Researcher: A tryptophan lies among the strands of our target, a lipocalin-like domain-containing protein from Methylocystaceae.

The target sequence is: MFASHRACVSEIERQYADDQRRIAEKTVEADGSSRETSLETSGIERTGTNDVRYQATIWYHHGRVRTDLGKIETSHSFETRLQECKGAMLHMSGETGYTLSTFEPWKKSAP

The starting minibinder is: MSEAERVKAELLRELREAREGLRELLAEGRFPGAVRNLIEEIEWMIDYVEGSEEISEESAENILNDVRFVAKFLEVMRRNKGFKNV

This is the structural model for those sequences.
């Protein structure tokens, strides 16, 4: 796929930098809606002479206040990816999960 | 046991299992932002179920979907050993 092992590793390094830019500390809007993005990685690991591995899991959270219903809509998703350079060949695999739920915040008392 | 009581017991069992798995990840220091948020959501659901006489089909489905998400998340995290927060 790539011209060299180094070129393959450079692509993994680019992905690692992109993943880091996705991190977002929790923010809460005036209406109480919120969002957050977190990242966990293996870092970039040399697993052999021409073998490099990188795995990342990214988690996304969005809480939206539905004032029309007096509820909070909450979405959670994650994406996990494994990327490996075996020589100049990049192998990629991954899986995702997603849920959207509506839960009434009035059942859990505010502090 | 009534059908309503059986549904509550099953939901609570599932929720408590999910909470225990998340607490284990938290104790290991893994993915703490995500894990804390998920624990908070699970704890809200437990309080809701414990305080309700009956759980509607819609609420039960929503809870089970979240439990399945947590179960899948835990499975992934347990397979991905040696990870570091960035």
């Amino acid at each position: 796929m790539f011209a060299s092992h180094r070129a393959c590793v450079s692509e993994i390094e680019r992905q690692y930098a992109d993943d880091q830019r996705r991190i977002a500390e929790k923010t809460v809007e005036a209406d109480g809606s919120s969002r957050e993005t977190s990242l966990e990685t293996s870092g970039i690991e040399r697993t052999g002479t021409n073998d490099v591995r990188y795995q990342a899991t990214i988690w996304y959270h969005h809480g939206r206040v539905r004032t029309d219903l007096g509820k909070i809509e909450t979405s959670h998703s994650f994406e996990t990816r494994l990327q490996e350079c075996k020589g100049a060949m990049l192998h990629m695999s991954g899986e995702t999960g997603y849920t959207l739920s509506t839960f009434e915040p009035w059942k859990k008392s505010a502090p | 046991m009534s059908e309503a009581e059986r549904v509550k017991a099953e939901l609570l069992r599932e929720l408590r299992e999910a909470r225990e798995g998340l607490r284990e990840l938290l104790a290991e220091g893994r993915f703490p932002g995500a894990v804390r948020n998920l624990i908070e959501e699970i704890e809200w659901m437990i309080d809701y179920v414990e305080g309700s006489e009956e759980i509607s089909e819609e609420s039960a489905e929503n809870i089970l979907n979240d439990v399945r998400f947590v179960a899948k998340f835990l499975e992934v995290m347990r397979r991905n050993k040696g990870f570091k927060n960035v």

Modeller: Every structure and outcome here reflects a computed view of the interface, with nothing measured in a laboratory. Replacements are always in the binder, and each trial is compared with the parent, the best design so far.

Researcher: What does p.Glu43Lys + p.Asn62His do?

Modeller: Glu43 in helix 2 has no steady contact, and Asn62 in helix 3 grazes target Thr102. The pair is predicted to be neutral and is not kept. His62 meets target Phe103 while binder Tyr48 leaves it, possibly an even trade.

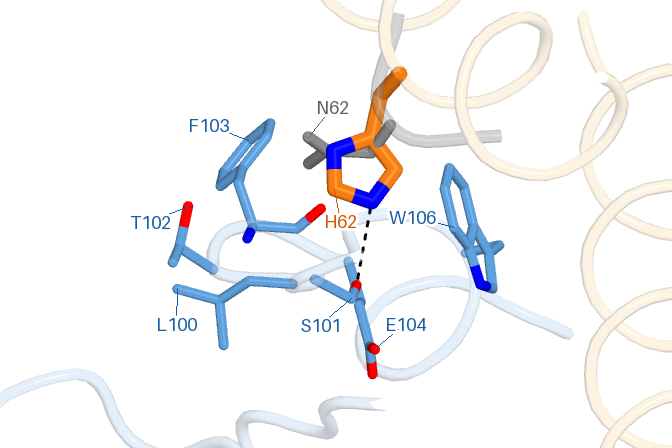
p.Asn62His near target Thr102 and Phe103, with the old side chain gray, the new one orange and target residues blue. These views use one predicted model apiece and draw its polar contacts as dashes; a bond that most other predictions lack is treated as absent in the text.

Researcher: And p.Ala34Pro + p.Lys84Arg?

Modeller: Ala34 in helix 2 touches target Trp59, and loop residue Lys84 forms a backbone hydrogen bond with target Thr41. This ranks better and becomes the parent. Pro34 adds target Ser38 while Arg84 holds no steady contact, so proline's ring may fit the strand surface better, though neither replacement is tested alone.

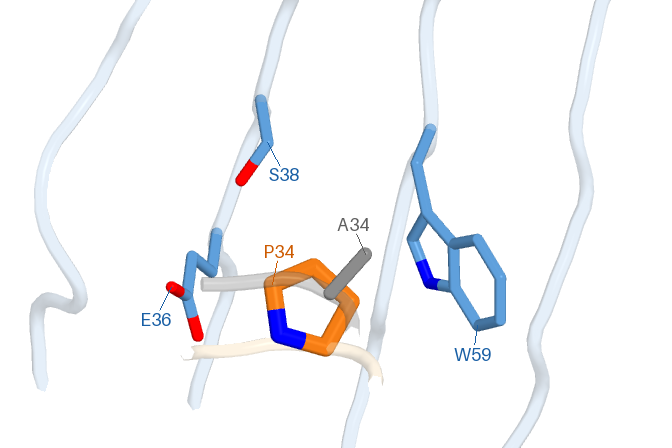
p.Ala34Pro beside target Glu36, Ser38 and Trp59.

Researcher: What about p.Glu40Gln + p.Arg79Asn?

Modeller: Binder Glu40 in helix 2 brushes target Lys108; Arg79 in helix 3 forms a salt bridge with target Glu95. The trial is expected to reduce affinity. Neither new residue makes steady contact, and losing the charge pair is a plausible cause.

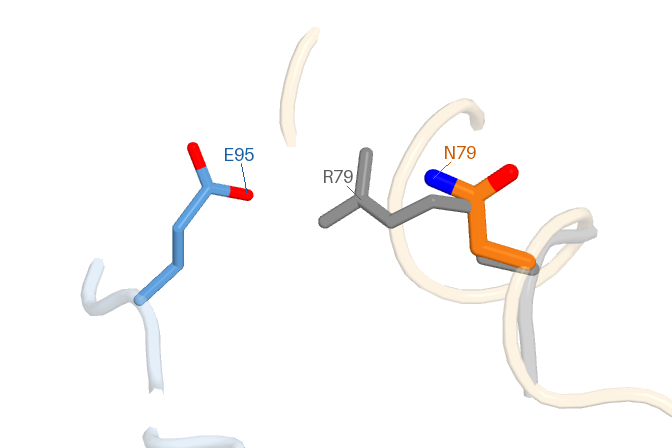
p.Arg79Asn beside target Glu95.

Researcher: How does p.Arg30Glu + p.Lys72Leu fare?

Modeller: Loop residue Arg30 pairs with target Glu40. Lys72 in helix 3 lies against target Phe78 and hydrogen-bonds to the Thr96 backbone. The variant ranks far worse and cannot be placed reliably. Repulsion between the new glutamate and target Glu40 could contribute.

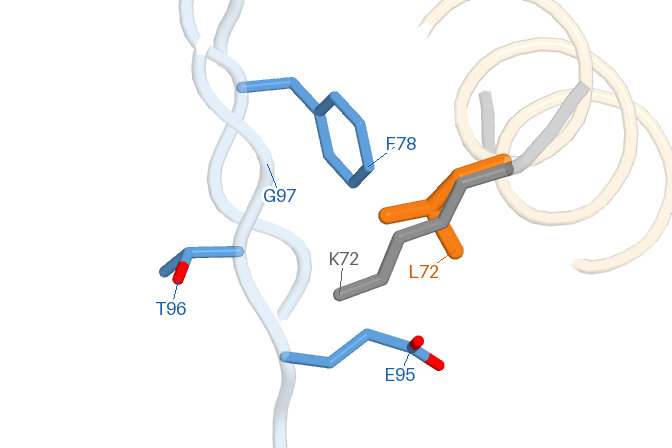
p.Lys72Leu overlaid on the parent's pose, near target Phe78 and Thr96.

Researcher: What happens with p.Asn37Arg + p.Asn80Tyr?

Modeller: Asn37 in helix 2 skims target Glu36 and His76; loop residue Asn80 hydrogen-bonds to target Gln55. The ranking is about unchanged, so the parent stays. Arg37 pairs with target Glu36 but nears the positive Lys26, and Tyr80 trades the hydrogen bond for wider packing. Gains and costs may cancel.

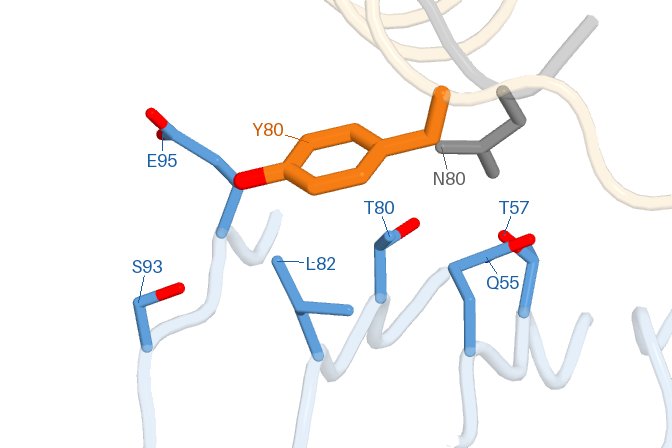
p.Asn80Tyr near target Gln55, Thr80 and Leu82.

Researcher: And p.Asn62Gln + p.Phe83Met?

Modeller: In this parent, neither Asn62 nor loop residue Phe83 has steady contact. The pair is expected to enhance affinity and is carried forward. Gln62 hydrogen-bonds to target Thr102, and Met83 settles against target Glu40, Thr41, Ser42, Gln55 and Ala56. Glutamine's extra reach and methionine's flexibility may both help.

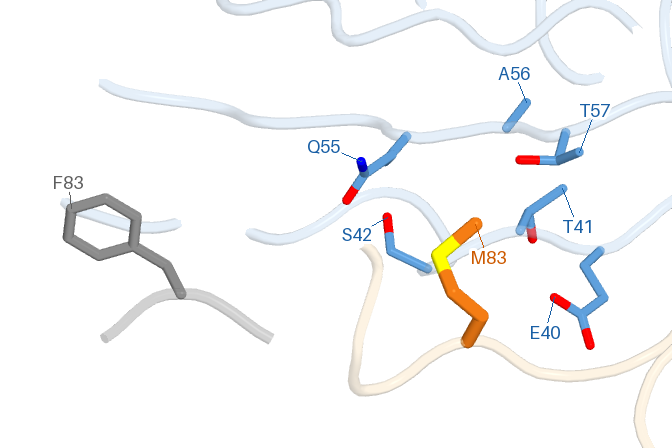
p.Phe83Met near target Thr41 and Gln55, with the old binder overlaid on the new pose.

Researcher: What of p.Lys72Leu + p.Arg79Leu?

Modeller: Lys72 contacts target Phe78 and Thr96, and Arg79 pairs with target Glu95. This is predicted to be strongly deleterious. Leu72 touches Phe78 and Glu95, but Leu79 has no steady partner. Leucine side chains offer neither the hydrogen bond nor the salt bridge, which probably matters beside an acidic residue.

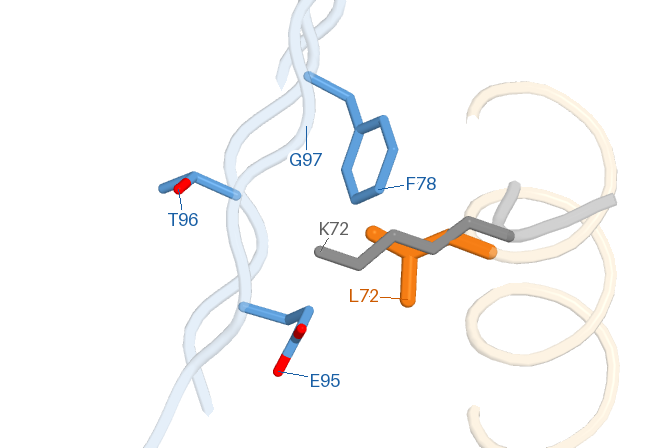
p.Lys72Leu near target Phe78, Glu95 and Thr96.

Researcher: How about p.Met45Tyr + p.Phe73Tyr?

Modeller: Met45 in helix 2 rests on target Phe103, and Phe73 in helix 3 on target Trp59 and Phe78. The design ranks worse. Tyr45 exchanges that packing for a hydrogen bond to target Ser101, while Tyr73 keeps its neighbours. Hydroxyl groups may suit these aromatic patches poorly.

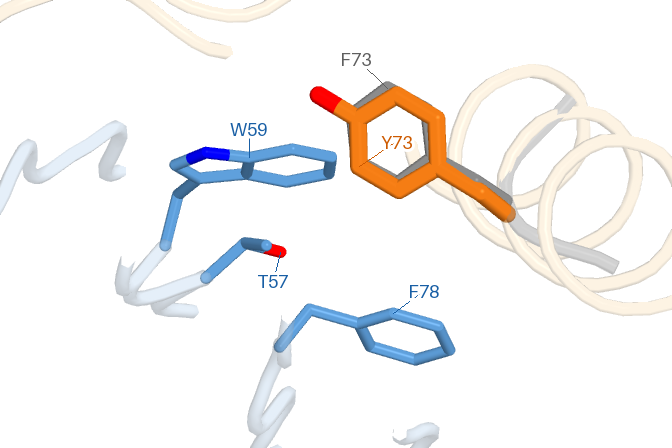
p.Phe73Tyr beside target Thr57, Trp59 and Phe78.

Researcher: What does p.Phe69His + p.Val86Leu do?

Modeller: Phe69 in helix 3 spans target Trp59, His76 to Phe78, and Gly97 to Thr99. Terminal Val86 touches target Gln20, Ile23, Leu39 and Thr41. The pair is expected to reduce affinity sharply. His69 retains only Tyr98 and Thr99, gaining a hydrogen bond to the Tyr98 backbone; Leu86 retains Gln20 and Leu39. A smaller, polar ring probably fills the site poorly.

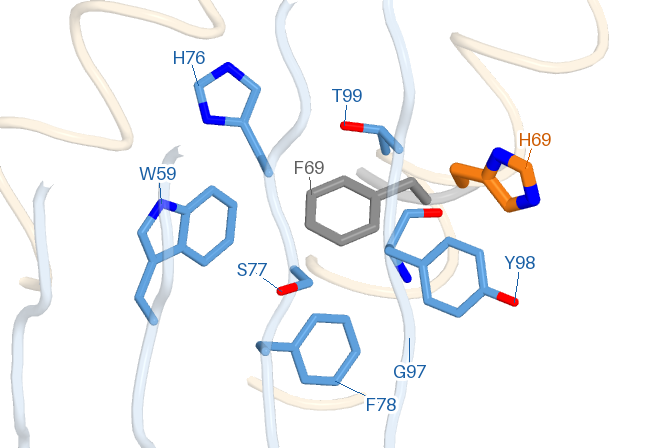
p.Phe69His among target Trp59, Phe78, Tyr98 and Thr99.

Researcher: And p.Phe31Met + p.Trp44Gly?

Modeller: Loop residue Phe31 covers target Ser38 to Glu40, Thr57 and Trp59; Trp44 in helix 2 leans on target Lys108. This is predicted to be deleterious. Met31 loses Thr57 and Trp59, and Gly44 only grazes target Trp106. Reduced packing is a likely cost, and glycine may also loosen the helix.

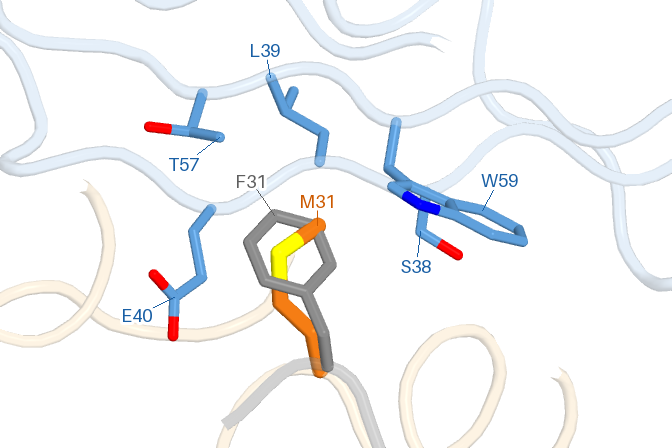
p.Phe31Met near target Ser38, Thr57 and Trp59.

Researcher: How does p.Trp44Leu + p.Phe73Trp compare?

Modeller: Trp44 touches target Lys108, and Phe73 meets target Trp59 and Phe78. The trial ranks far worse. Leu44 shifts to target Lys107. Trp73 keeps both partners, but binder Val76 and Asn80 lose contacts, suggesting that the larger ring may disturb nearby packing.

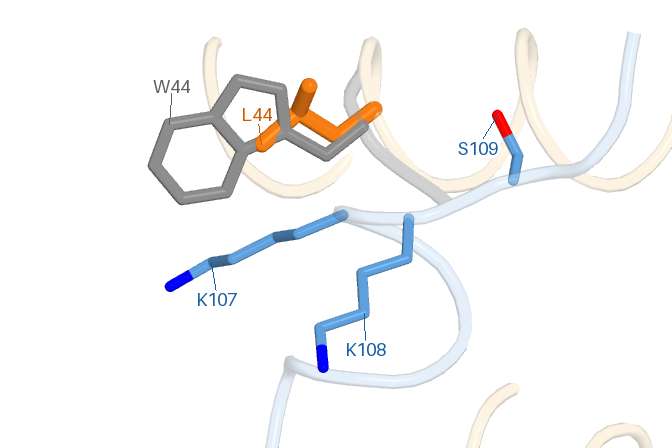
p.Trp44Leu near target Lys107 and Lys108.

Researcher: What about p.Phe31Leu + p.Arg79Leu?

Modeller: Phe31 covers the patch beside target Trp59, and Arg79 pairs with target Glu95. These replacements are expected to reduce affinity greatly. No reliable arrangement emerges, so blaming the lost ring and charge remains an inference.

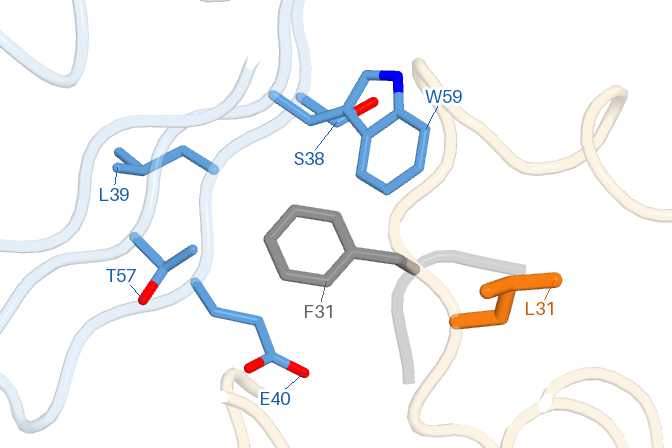
p.Phe31Leu overlaid on the parent's pose, near target Thr57 and Trp59.

Researcher: And p.Phe69Glu + p.Arg79His?

Modeller: Phe69 sits among the target's aromatic residues, and Arg79 bridges to target Glu95. The pair is predicted to be highly deleterious. Its placement is too uncertain to read contacts, but burying a carboxylate in that site would probably be costly.

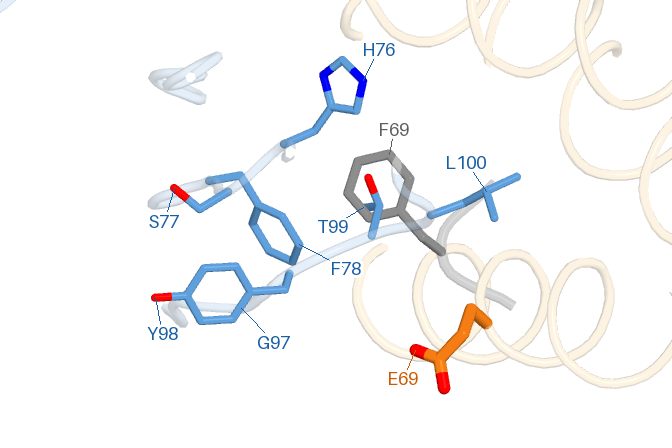
p.Phe69Glu near target His76, Phe78 and Tyr98.

Researcher: What happens with p.Phe73Met + p.Arg79Met?

Modeller: Phe73 contacts target Trp59 and Phe78, and Arg79 target Glu95. This ranks worse. Met73 keeps both neighbours, Met79 has no steady contact, and binder Met83 loses some packing. The missing salt bridge may again contribute.

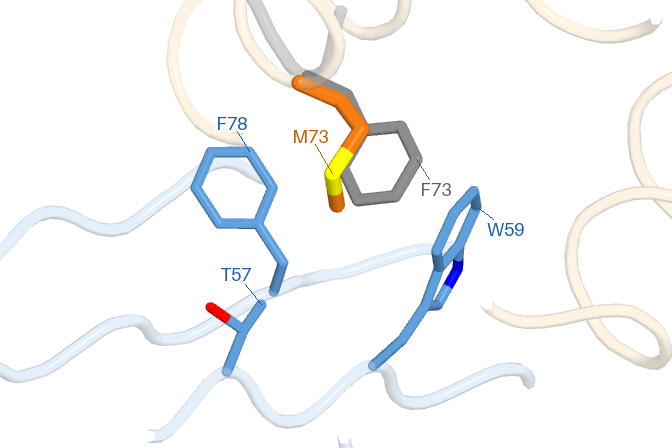
p.Phe73Met beside target Thr57, Trp59 and Phe78.

Researcher: How about p.Asn37Ser + p.Ser56Asp?

Modeller: Asn37 now hydrogen-bonds to target Glu36, while loop residue Ser56 has no steady contact. The trial is predicted to be beneficial and becomes the parent. Ser37 hydrogen-bonds to target His61, binder Val35 reaches target Trp59, and binder Glu41 bonds to target Ser101. The smaller serine may let helix 2 settle differently. Asp56 makes no steady contact but could help indirectly.

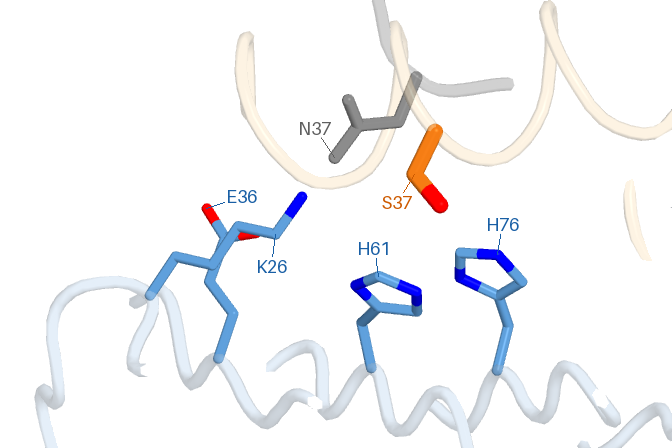
p.Asn37Ser near target Glu36, His61 and His76.

Researcher: What does p.Asp66Met + p.Arg84Lys do?

Modeller: Asp66 in helix 3 hydrogen-bonds to target Thr99 and Ser101, and Arg84's backbone to target Thr41. The prediction is neutral, so the parent stays. Met66 still lies against Thr99 and Lys84 keeps the backbone bond, suggesting that the aspartate's hydrogen bonds are dispensable.

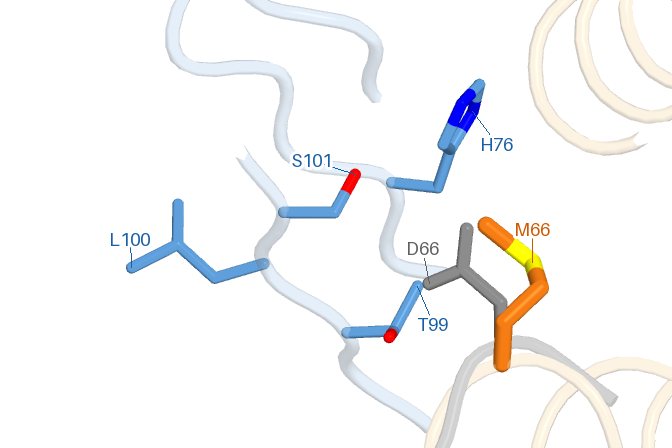
p.Asp66Met near target Thr99 and Ser101.

Researcher: And p.Phe69Val + p.Phe73Tyr?

Modeller: Both phenylalanines touch target Trp59 and Phe78, with Phe69 extending to Thr99. The variant ranks far worse. Tyr73 keeps both aromatic partners, but Val69 reaches only target Leu100, probably being too short to fill the site.

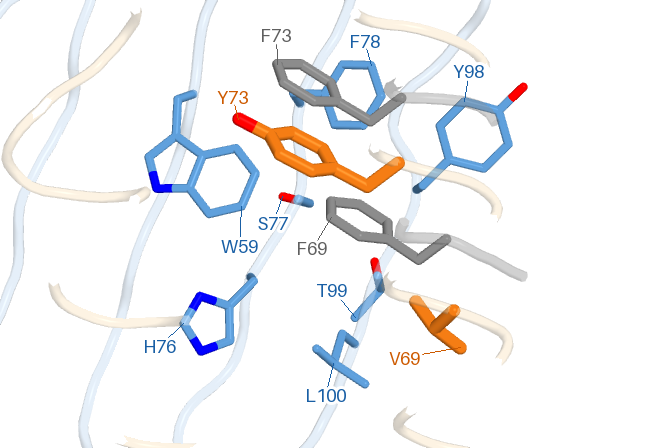
p.Phe69Val + p.Phe73Tyr near target Trp59, Phe78 and Leu100.

Researcher: Which design is best overall?

Modeller: The one carrying p.Ala34Pro + p.Asn37Ser + p.Ser56Asp + p.Asn62Gln + p.Phe83Met + p.Lys84Arg. It ranks far better than the start, with a confidently predicted interface.

Its sequence is: MSEAERVKAELLRELREAREGLRELLAEGRFPGPVRSLIEEIEWMIDYVEGSEEIDEESAEQILNDVRFVAKFLEVMRRNKGMRNV

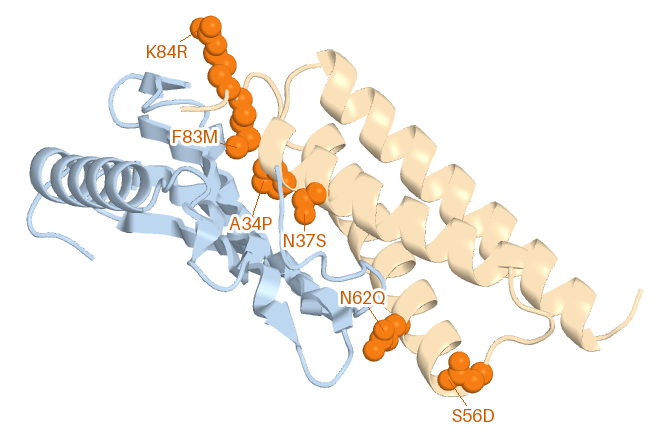
The whole final complex, with the target pale blue, the binder pale orange and side chains that differ from the start as orange spheres.

Researcher: What does this target want from a binder?

Modeller: The predictions favor phenylalanines at binder positions 31, 69 and 73, covering the strands around target Trp59 and Phe78. Around that core, they favor Arg30 and Arg79 facing target Glu40 and Glu95, and Lys72 reaching the target's Thr96 backbone. The gains come with compact residues at binder positions 34 and 37, a longer amide at 62 and a flexible hydrophobic chain at 83, although paired replacements leave individual credit uncertain. The predictions argue against shrinking, enlarging or adding polarity to the core rings, and against removing the positive charges around them.